Designing a minibinder against a Porphyromonas HTH LytTR-type domain-containing protein

Target sequence (possibly a single domain of the protein): MVVYKKSCHKEYMIVDFYDQICCLLGDSHRVYIIYNDFTVRSLPLSIEIAQEITRKFYFERINYYTIINTRYFQRVKSCRMLELKNGMKFKVSRRKWHLFKE

Starting binder: NELERKIKLLREALKGDFSKEEIEEIVKEVREEAKKRSPPEAIGKVMRKYADKSKPVRLPLKGKTGEEILAIIRAAQ

Predicted complex (target, then binder):
Amino acid sequence: MVVYKKSCHKEYMIVDFYDQICCLLGDSHRVYIIYNDFTVRSLPLSIEIAQEITRKFYFERINYYTIINTRYFQRVKSCRMLELKNGMKFKVSRRKWHLFKE
Amino acid sequence: NELERKIKLLREALKGDFSKEEIEEIVKEVREEAKKRSPPEAIGKVMRKYADKSKPVRLPLKGKTGEEILAIIRAAQ
Repeated sequence: MVVYKKSCHKEYMIVDFYDQICCLLGDSHRVYIIYNDFTVRSLPLSIEIAQEITRKFYFERINYYTIINTRYFQRVKSCRMLELKNGMKFKVSRRKWHLFKE
Repeated sequence: NELERKIKLLREALKGDFSKEEIEEIVKEVREEAKKRSPPEAIGKVMRKYADKSKPVRLPLKGKTGEEILAIIRAAQ
């Protein structure tokens, strides 16, 4: 028995869901979904599973706890810092830095 | 197998937020969805509806670093 809840119709939301997410942050066994407007939701998943879920989209894991939506990438700064279009900043690991530097 | 390994991790992640009964229902949905798609995609699809049920909180994150953002989120909980 499957009962529709008050959530929106399920399949048409995939594009809207990822389009507004600017990053995902891991903390213990949770992932925080951060939207471009600074709304935060949480999901009880590991960052590793979140990485696999977002593999098909424009998301990139840039350190052990941070996944960014590269469509919100604005610039890189000194000391391996990455800035998103909404002003949030993240340290990029040495292994991932090559993806963003020129 | 890959599905069972990911389900084991999922069970651990769901403890604390869901009852044992809710966890078993989620796992059942994941197994059904895994018949149509890869294990990560199945978990993502099932868990997306639970993300829609989480209460959104708007926080002052503009200009913040990842460490500051985590601190702000932790303080809000």

All structures and effects on binding described here are a model's predictions, presumably reasonable but not measured.

1. R48→K + S54→A was predicted to be tolerated. In the binder's third helix, K48 kept arginine's packing on target F17 and also reached I14. In the following loop, A54 still hydrogen-bonded to target R41 through its backbone, which needs no serine hydroxyl. The starting binder remained the best design so far.

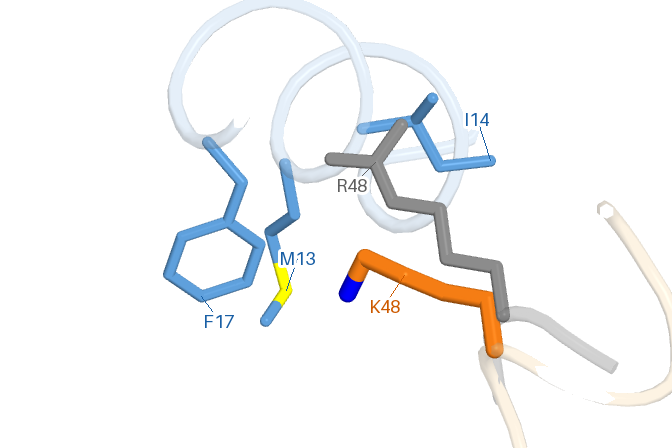
R48→K beside target M13, I14 and F17, with the old side chain gray, the new one orange and target residues blue. Only one of the repeated predictions is pictured each time, with dashes for its possible hydrogen bonds; the text goes by what most predictions agree on, which may be fewer bonds.

2. With P40→S + D52→L, both in the third helix, the modelled interface improved. Proline had packed on target E52, whereas serine only grazed E52 and I53. Binder position 52 stayed in slight contact with target R41, and leucine also brushed target D16. Removing a negative charge near D16 may have helped, but such faint contacts explain little, and neither edit was tested alone. Both were carried forward.

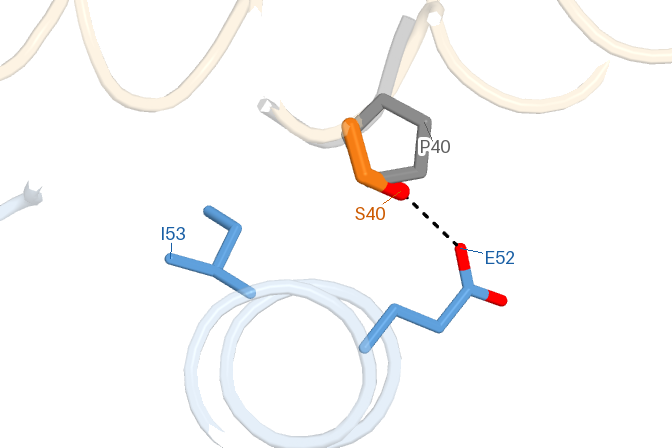
P40→S near target E52 and I53.

3. A13→Y + I69→V came out level with the best design so far. In the first helix, alanine had packed only on target L45, while tyrosine spread across H29, P44, L45 and S46. In the fourth helix, the shorter valine kept target L25 and M88 but lost F90. A gain and a loss may have cancelled, and neither edit was kept.

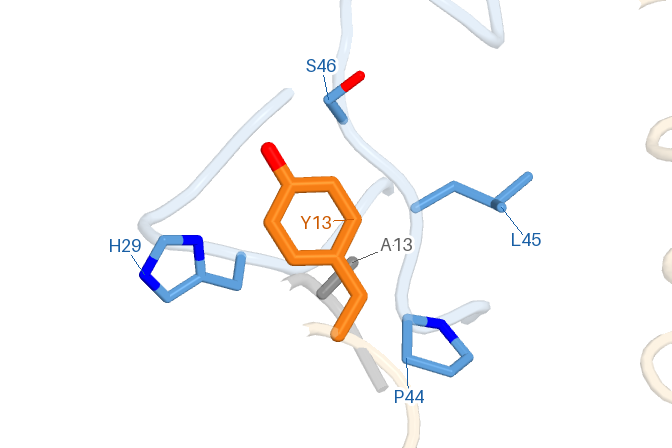
A13→Y with target H29, P44, L45 and S46.

4. K6→E + L61→K left the prediction about unchanged and was not adopted. Reversing the charge in the first helix removed a salt bridge to target E52. In the binder's long loop, leucine had packed on the hydrophobic target residues I34, F38 and M88, of which lysine retained only F38. The pose shifted, and new packing by binder S54 on target S42 and binder L59 on target F38 perhaps compensated.

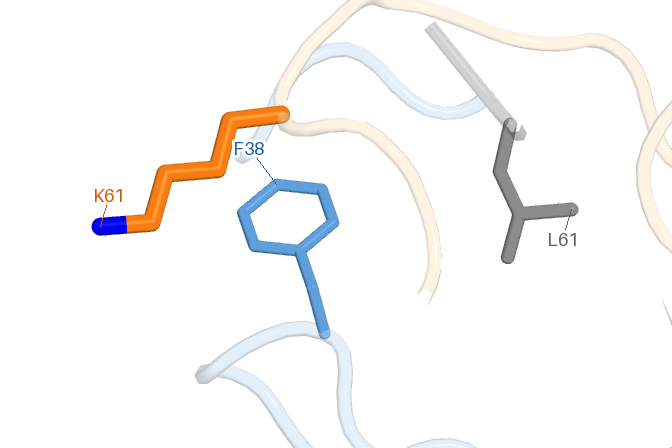
L61→K beside target F38, with the old binder laid onto the new pose.

5. L14→P + E41→D made little predicted difference and was set aside. First-helix position 14 exchanged packing on target P44 for H29, although proline generally strains a helix. In the third helix, aspartate preserved glutamate's salt bridge to target K56, suggesting that either acid could serve there.

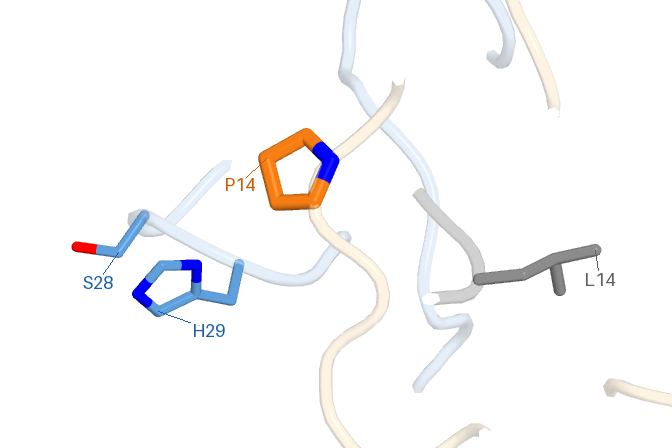
L14→P near target S28 and H29, with the old binder laid onto the new pose.

6. For K45→Q + L52→M, both in the third helix, the modelled interface held steady. Neither residue at binder position 45 had a lasting contact with the target. M52 made a backbone hydrogen bond to target R41 where leucine had only brushed D16 and R41, but such a bond is not specific to methionine. The edits were dropped.

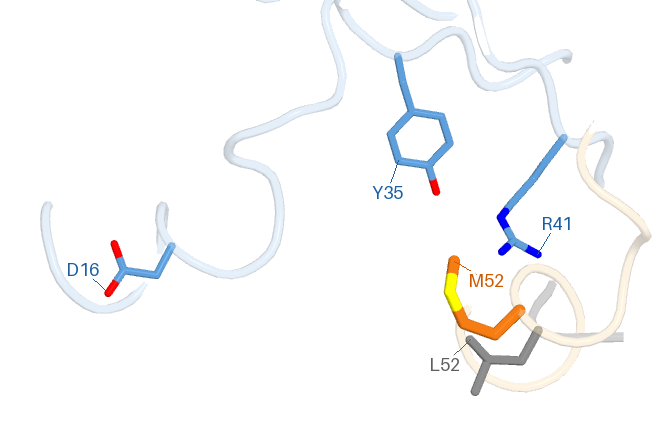
L52→M with target D16, Y35 and R41.

7. F18→Y was predicted to be neutral. Both rings, in the loop after the first helix, made only glancing contact with target P44, so the added hydroxyl apparently had little to act on. Phenylalanine stayed.

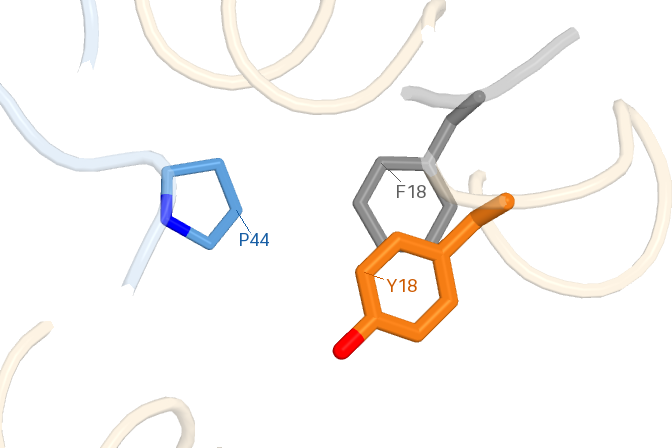
F18→Y beside target P44.

8. L70→T was tolerated in the prediction but not kept. From the fourth helix, leucine had packed on target L25, D27, Y32 and Y65, while the smaller, more polar threonine just skimmed L25 and D27. Binder S40 gained packing on target E52, and binder P56 on target T39. Leucine's broad contact was evidently dispensable in this variant.

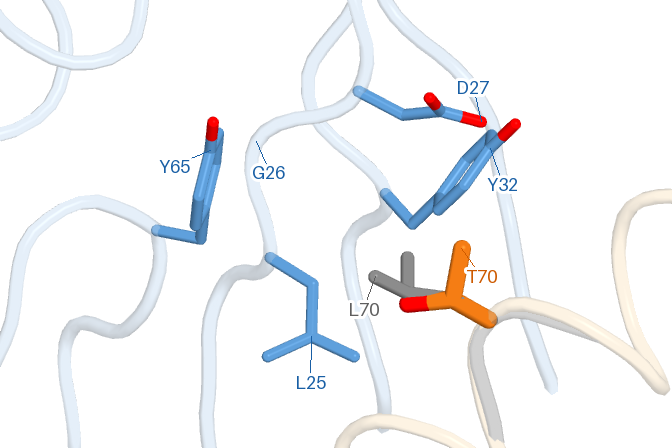
L70→T with target L25, G26, D27, Y32 and Y65.

9. A13→N + S54→T came out ahead in the prediction. In the first helix, N13 packed on target L45 as alanine had, and loop residue T54 kept the backbone hydrogen bond to target R41. Elsewhere, binder R58 gained packing on target T39, while binder L14 lost target P44. Threonine's branched side chain may have favored an extended loop, but the contacts did not single out either edit. Both entered the best design so far.

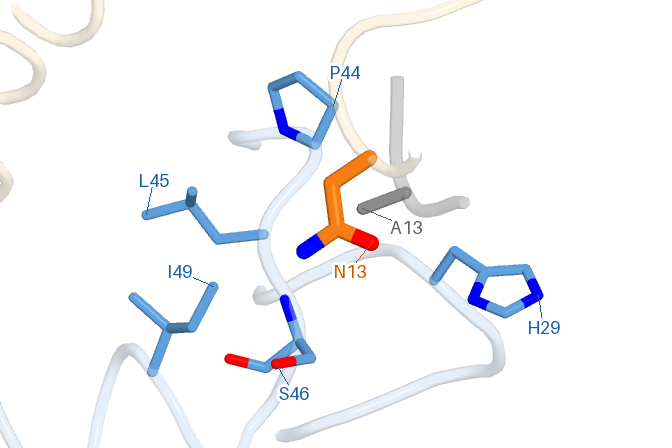
A13→N with target H29, P44, L45, S46 and I49.

10. K6→R brought no appreciable change in the prediction. Arginine made the same salt bridge from the first helix to target E52, as expected for another long, positive side chain. Lysine was retained.

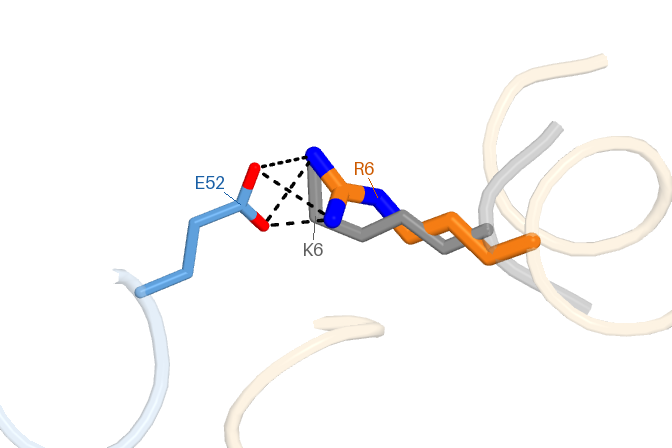
K6→R beside target E52.

11. E67→F + I69→L, both in the fourth helix, was predicted to be tolerated. E67 had made a backbone hydrogen bond to target Y65, whereas phenylalanine found no steady partner. L69 covered target L25, M88 and F90 just as isoleucine had, so this hydrophobic patch seemed to accept either shape. Neither edit was carried forward.

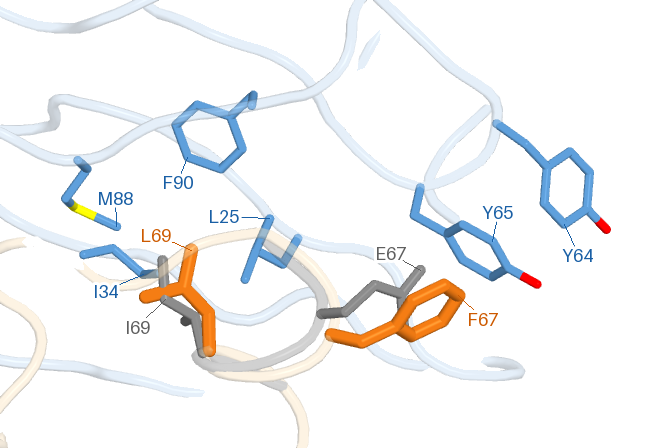
I69→L + E67→F with target L25, I34, Y64, Y65, M88 and F90.

12. With R58→K + K64→W, both in the long loop, the modelled interface deteriorated sharply, and the variant was discarded. Arginine had hydrogen-bonded to the backbone of target D37 and packed on T39, but lysine only grazed D37, F38 and T39. W64 kept the backbone pairing with target K89, while binder L70 lost its packing on target D27. Losing arginine's broad hydrogen-bonding group was a plausible cause, though the bulky tryptophan could also have contributed.

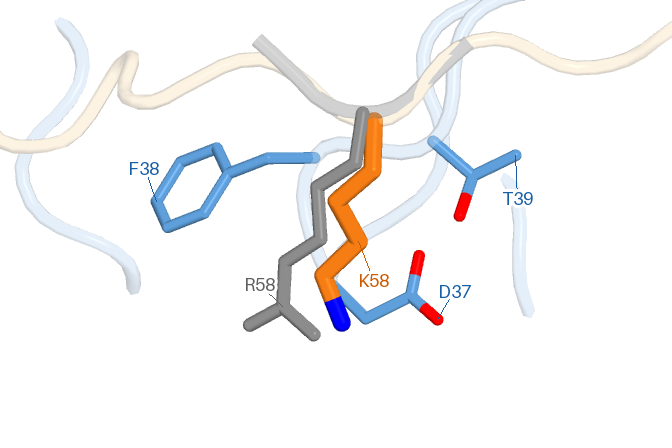
R58→K with target D37, F38 and T39.

13. I73→A was predicted to be advantageous and was carried forward. In the fourth helix, isoleucine had packed on target Y32 and V40, and alanine kept only Y32. Elsewhere, binder K6 gained packing on target I49, binder N13 moved from target L45 to P44, and binder G63 switched its hydrogen bond from target G87 to K89. The smaller, helix-favoring residue may have let the binder settle better against the target's strands.

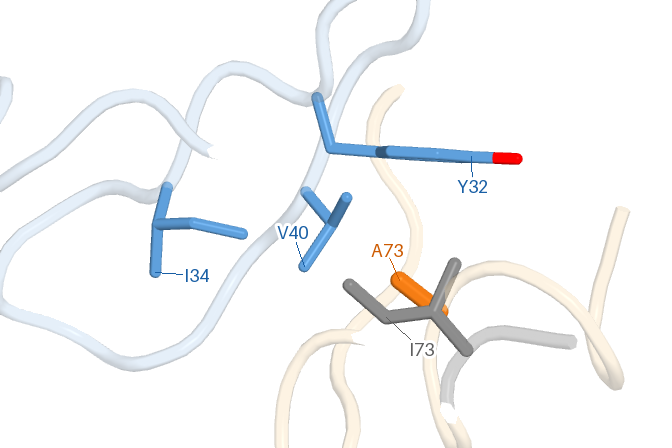
I73→A with target Y32, I34 and V40.

14. E67→F + L70→W, both in the fourth helix, came out behind in the prediction and was not kept. F67 gave up glutamate's contacts with target Y65. W70 retained target L25 and Y65 but traded Y32 for G26. Binder R74 also lost its salt bridge to target D27, and binder I69 its packing on target I34. Since E67→F had been tolerated in variant 11, crowding by tryptophan was the likelier cause, though it was not tested alone.

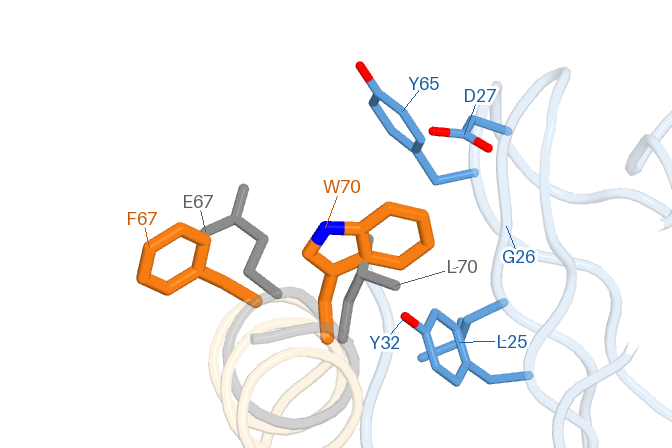
L70→W + E67→F with target L25, G26, D27, Y32 and Y65.

15. D17→E + M47→L was predicted to be damaging, despite its conservative chemistry. In the loop after the first helix, E17 kept the salt bridge to target R30 but lost aspartate's packing on P44. In the third helix, L47 added target L45 to methionine's contact with L43. Farther away, binder I69 lost target I34. These small shifts gave no clear explanation, and both edits were dropped.

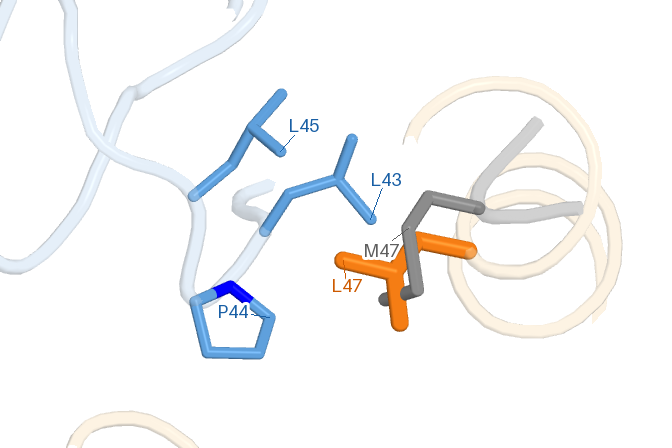
M47→L with target L43, P44 and L45.

16. E41→K + Y50→E, both in the third helix, fell far behind in the prediction and was discarded. K41 replaced a salt bridge to target K56 with a faint contact between like charges. Binder Y50 had made no steady target contact, and glutamate merely brushed target L43. The charge reversal was a likely culprit, given that aspartate had been tolerated at position 41, but losing tyrosine might also have disturbed the binder's own packing.

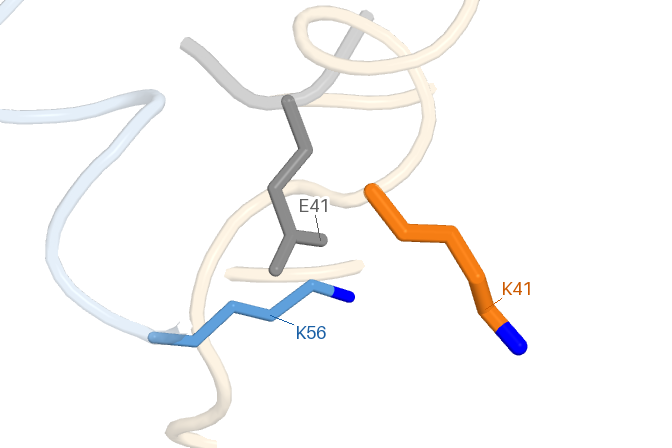
E41→K beside target K56.

17. With L10→D + P56→E, the modelled interface deteriorated. In the first helix, leucine had lightly touched target L45, while aspartate had no lasting contact. In the long loop, E56 kept proline's packing on target R41 and added a salt bridge to it. Any benefit was presumably outweighed by putting a charge at a hydrophobic position or by losing proline's rigidity. Neither edit was kept.

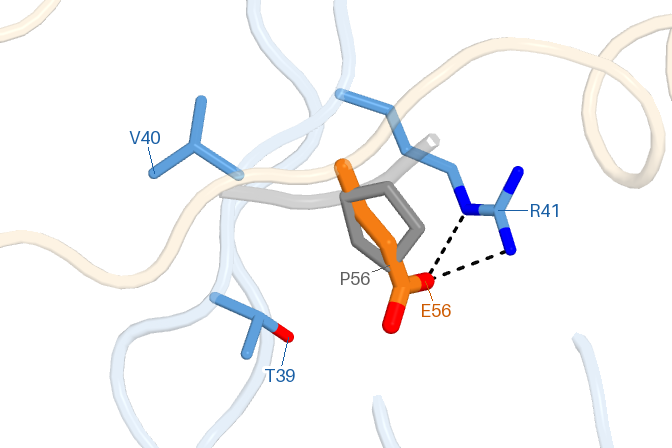
P56→E with target T39, V40 and R41.

The best design overall was variant 13, carrying A13→N + P40→S + D52→L + S54→T + I73→A. It came out far ahead of the starting binder in the prediction, with a confidently modelled interface.

Final binder: NELERKIKLLRENLKGDFSKEEIEEIVKEVREEAKKRSPSEAIGKVMRKYALKTKPVRLPLKGKTGEEILAIARAAQ

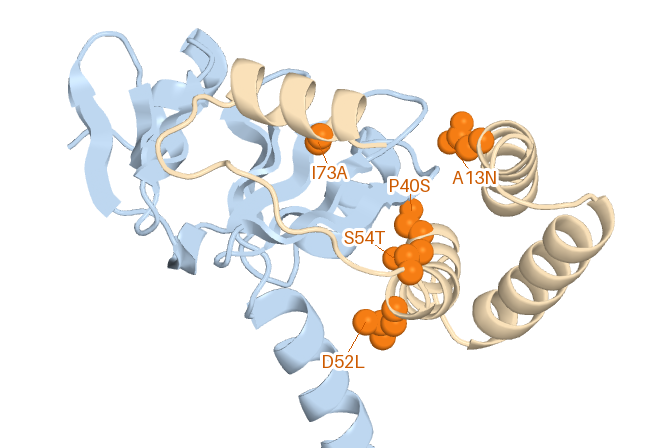
The final complex, with the target pale blue, the binder pale orange and side chains that differ from the start as orange spheres.

The predictions favored a binder whose long loop lay along the target's strands. Binder V57 and L59 paired backbone to backbone with target V40 and F38, as binder K64 and G66 did with target K89, while binder A51 and T54 hydrogen-bonded to target R41. Arginine was the safer choice at binder position 58, where it finally formed a salt bridge to target D37.

Hydrophobic contact came from binder L61 on target I34, F38 and M88, binder I69 on target L25, I34, M88 and F90, and binder M47 on target L43. Position 69 also accepted valine or leucine, and position 61 accepted lysine with a shifted pose. Near target Y32, modest size was favored: alanine at binder 73, and leucine or threonine at 70.

Among polar contacts, the predictions supported an acid at binder 41 facing target K56 and aspartate at 17 facing target R30. Binder R74 paired with target D27, whereas the salt bridge from binder 6 to target E52 appeared dispensable. In the final design, binder N13 hydrogen-bonded to the backbone of target S28, binder S40 hydrogen-bonded to target E52, and binder L52 packed on target F17.

The edits to avoid were R58→K + K64→W and E41→K + Y50→E above all, followed by E67→F + L70→W, D17→E + M47→L and L10→D + P56→E, each judged only as a pair. Extra bulk or a new salt bridge did not by itself ensure a better predicted interface.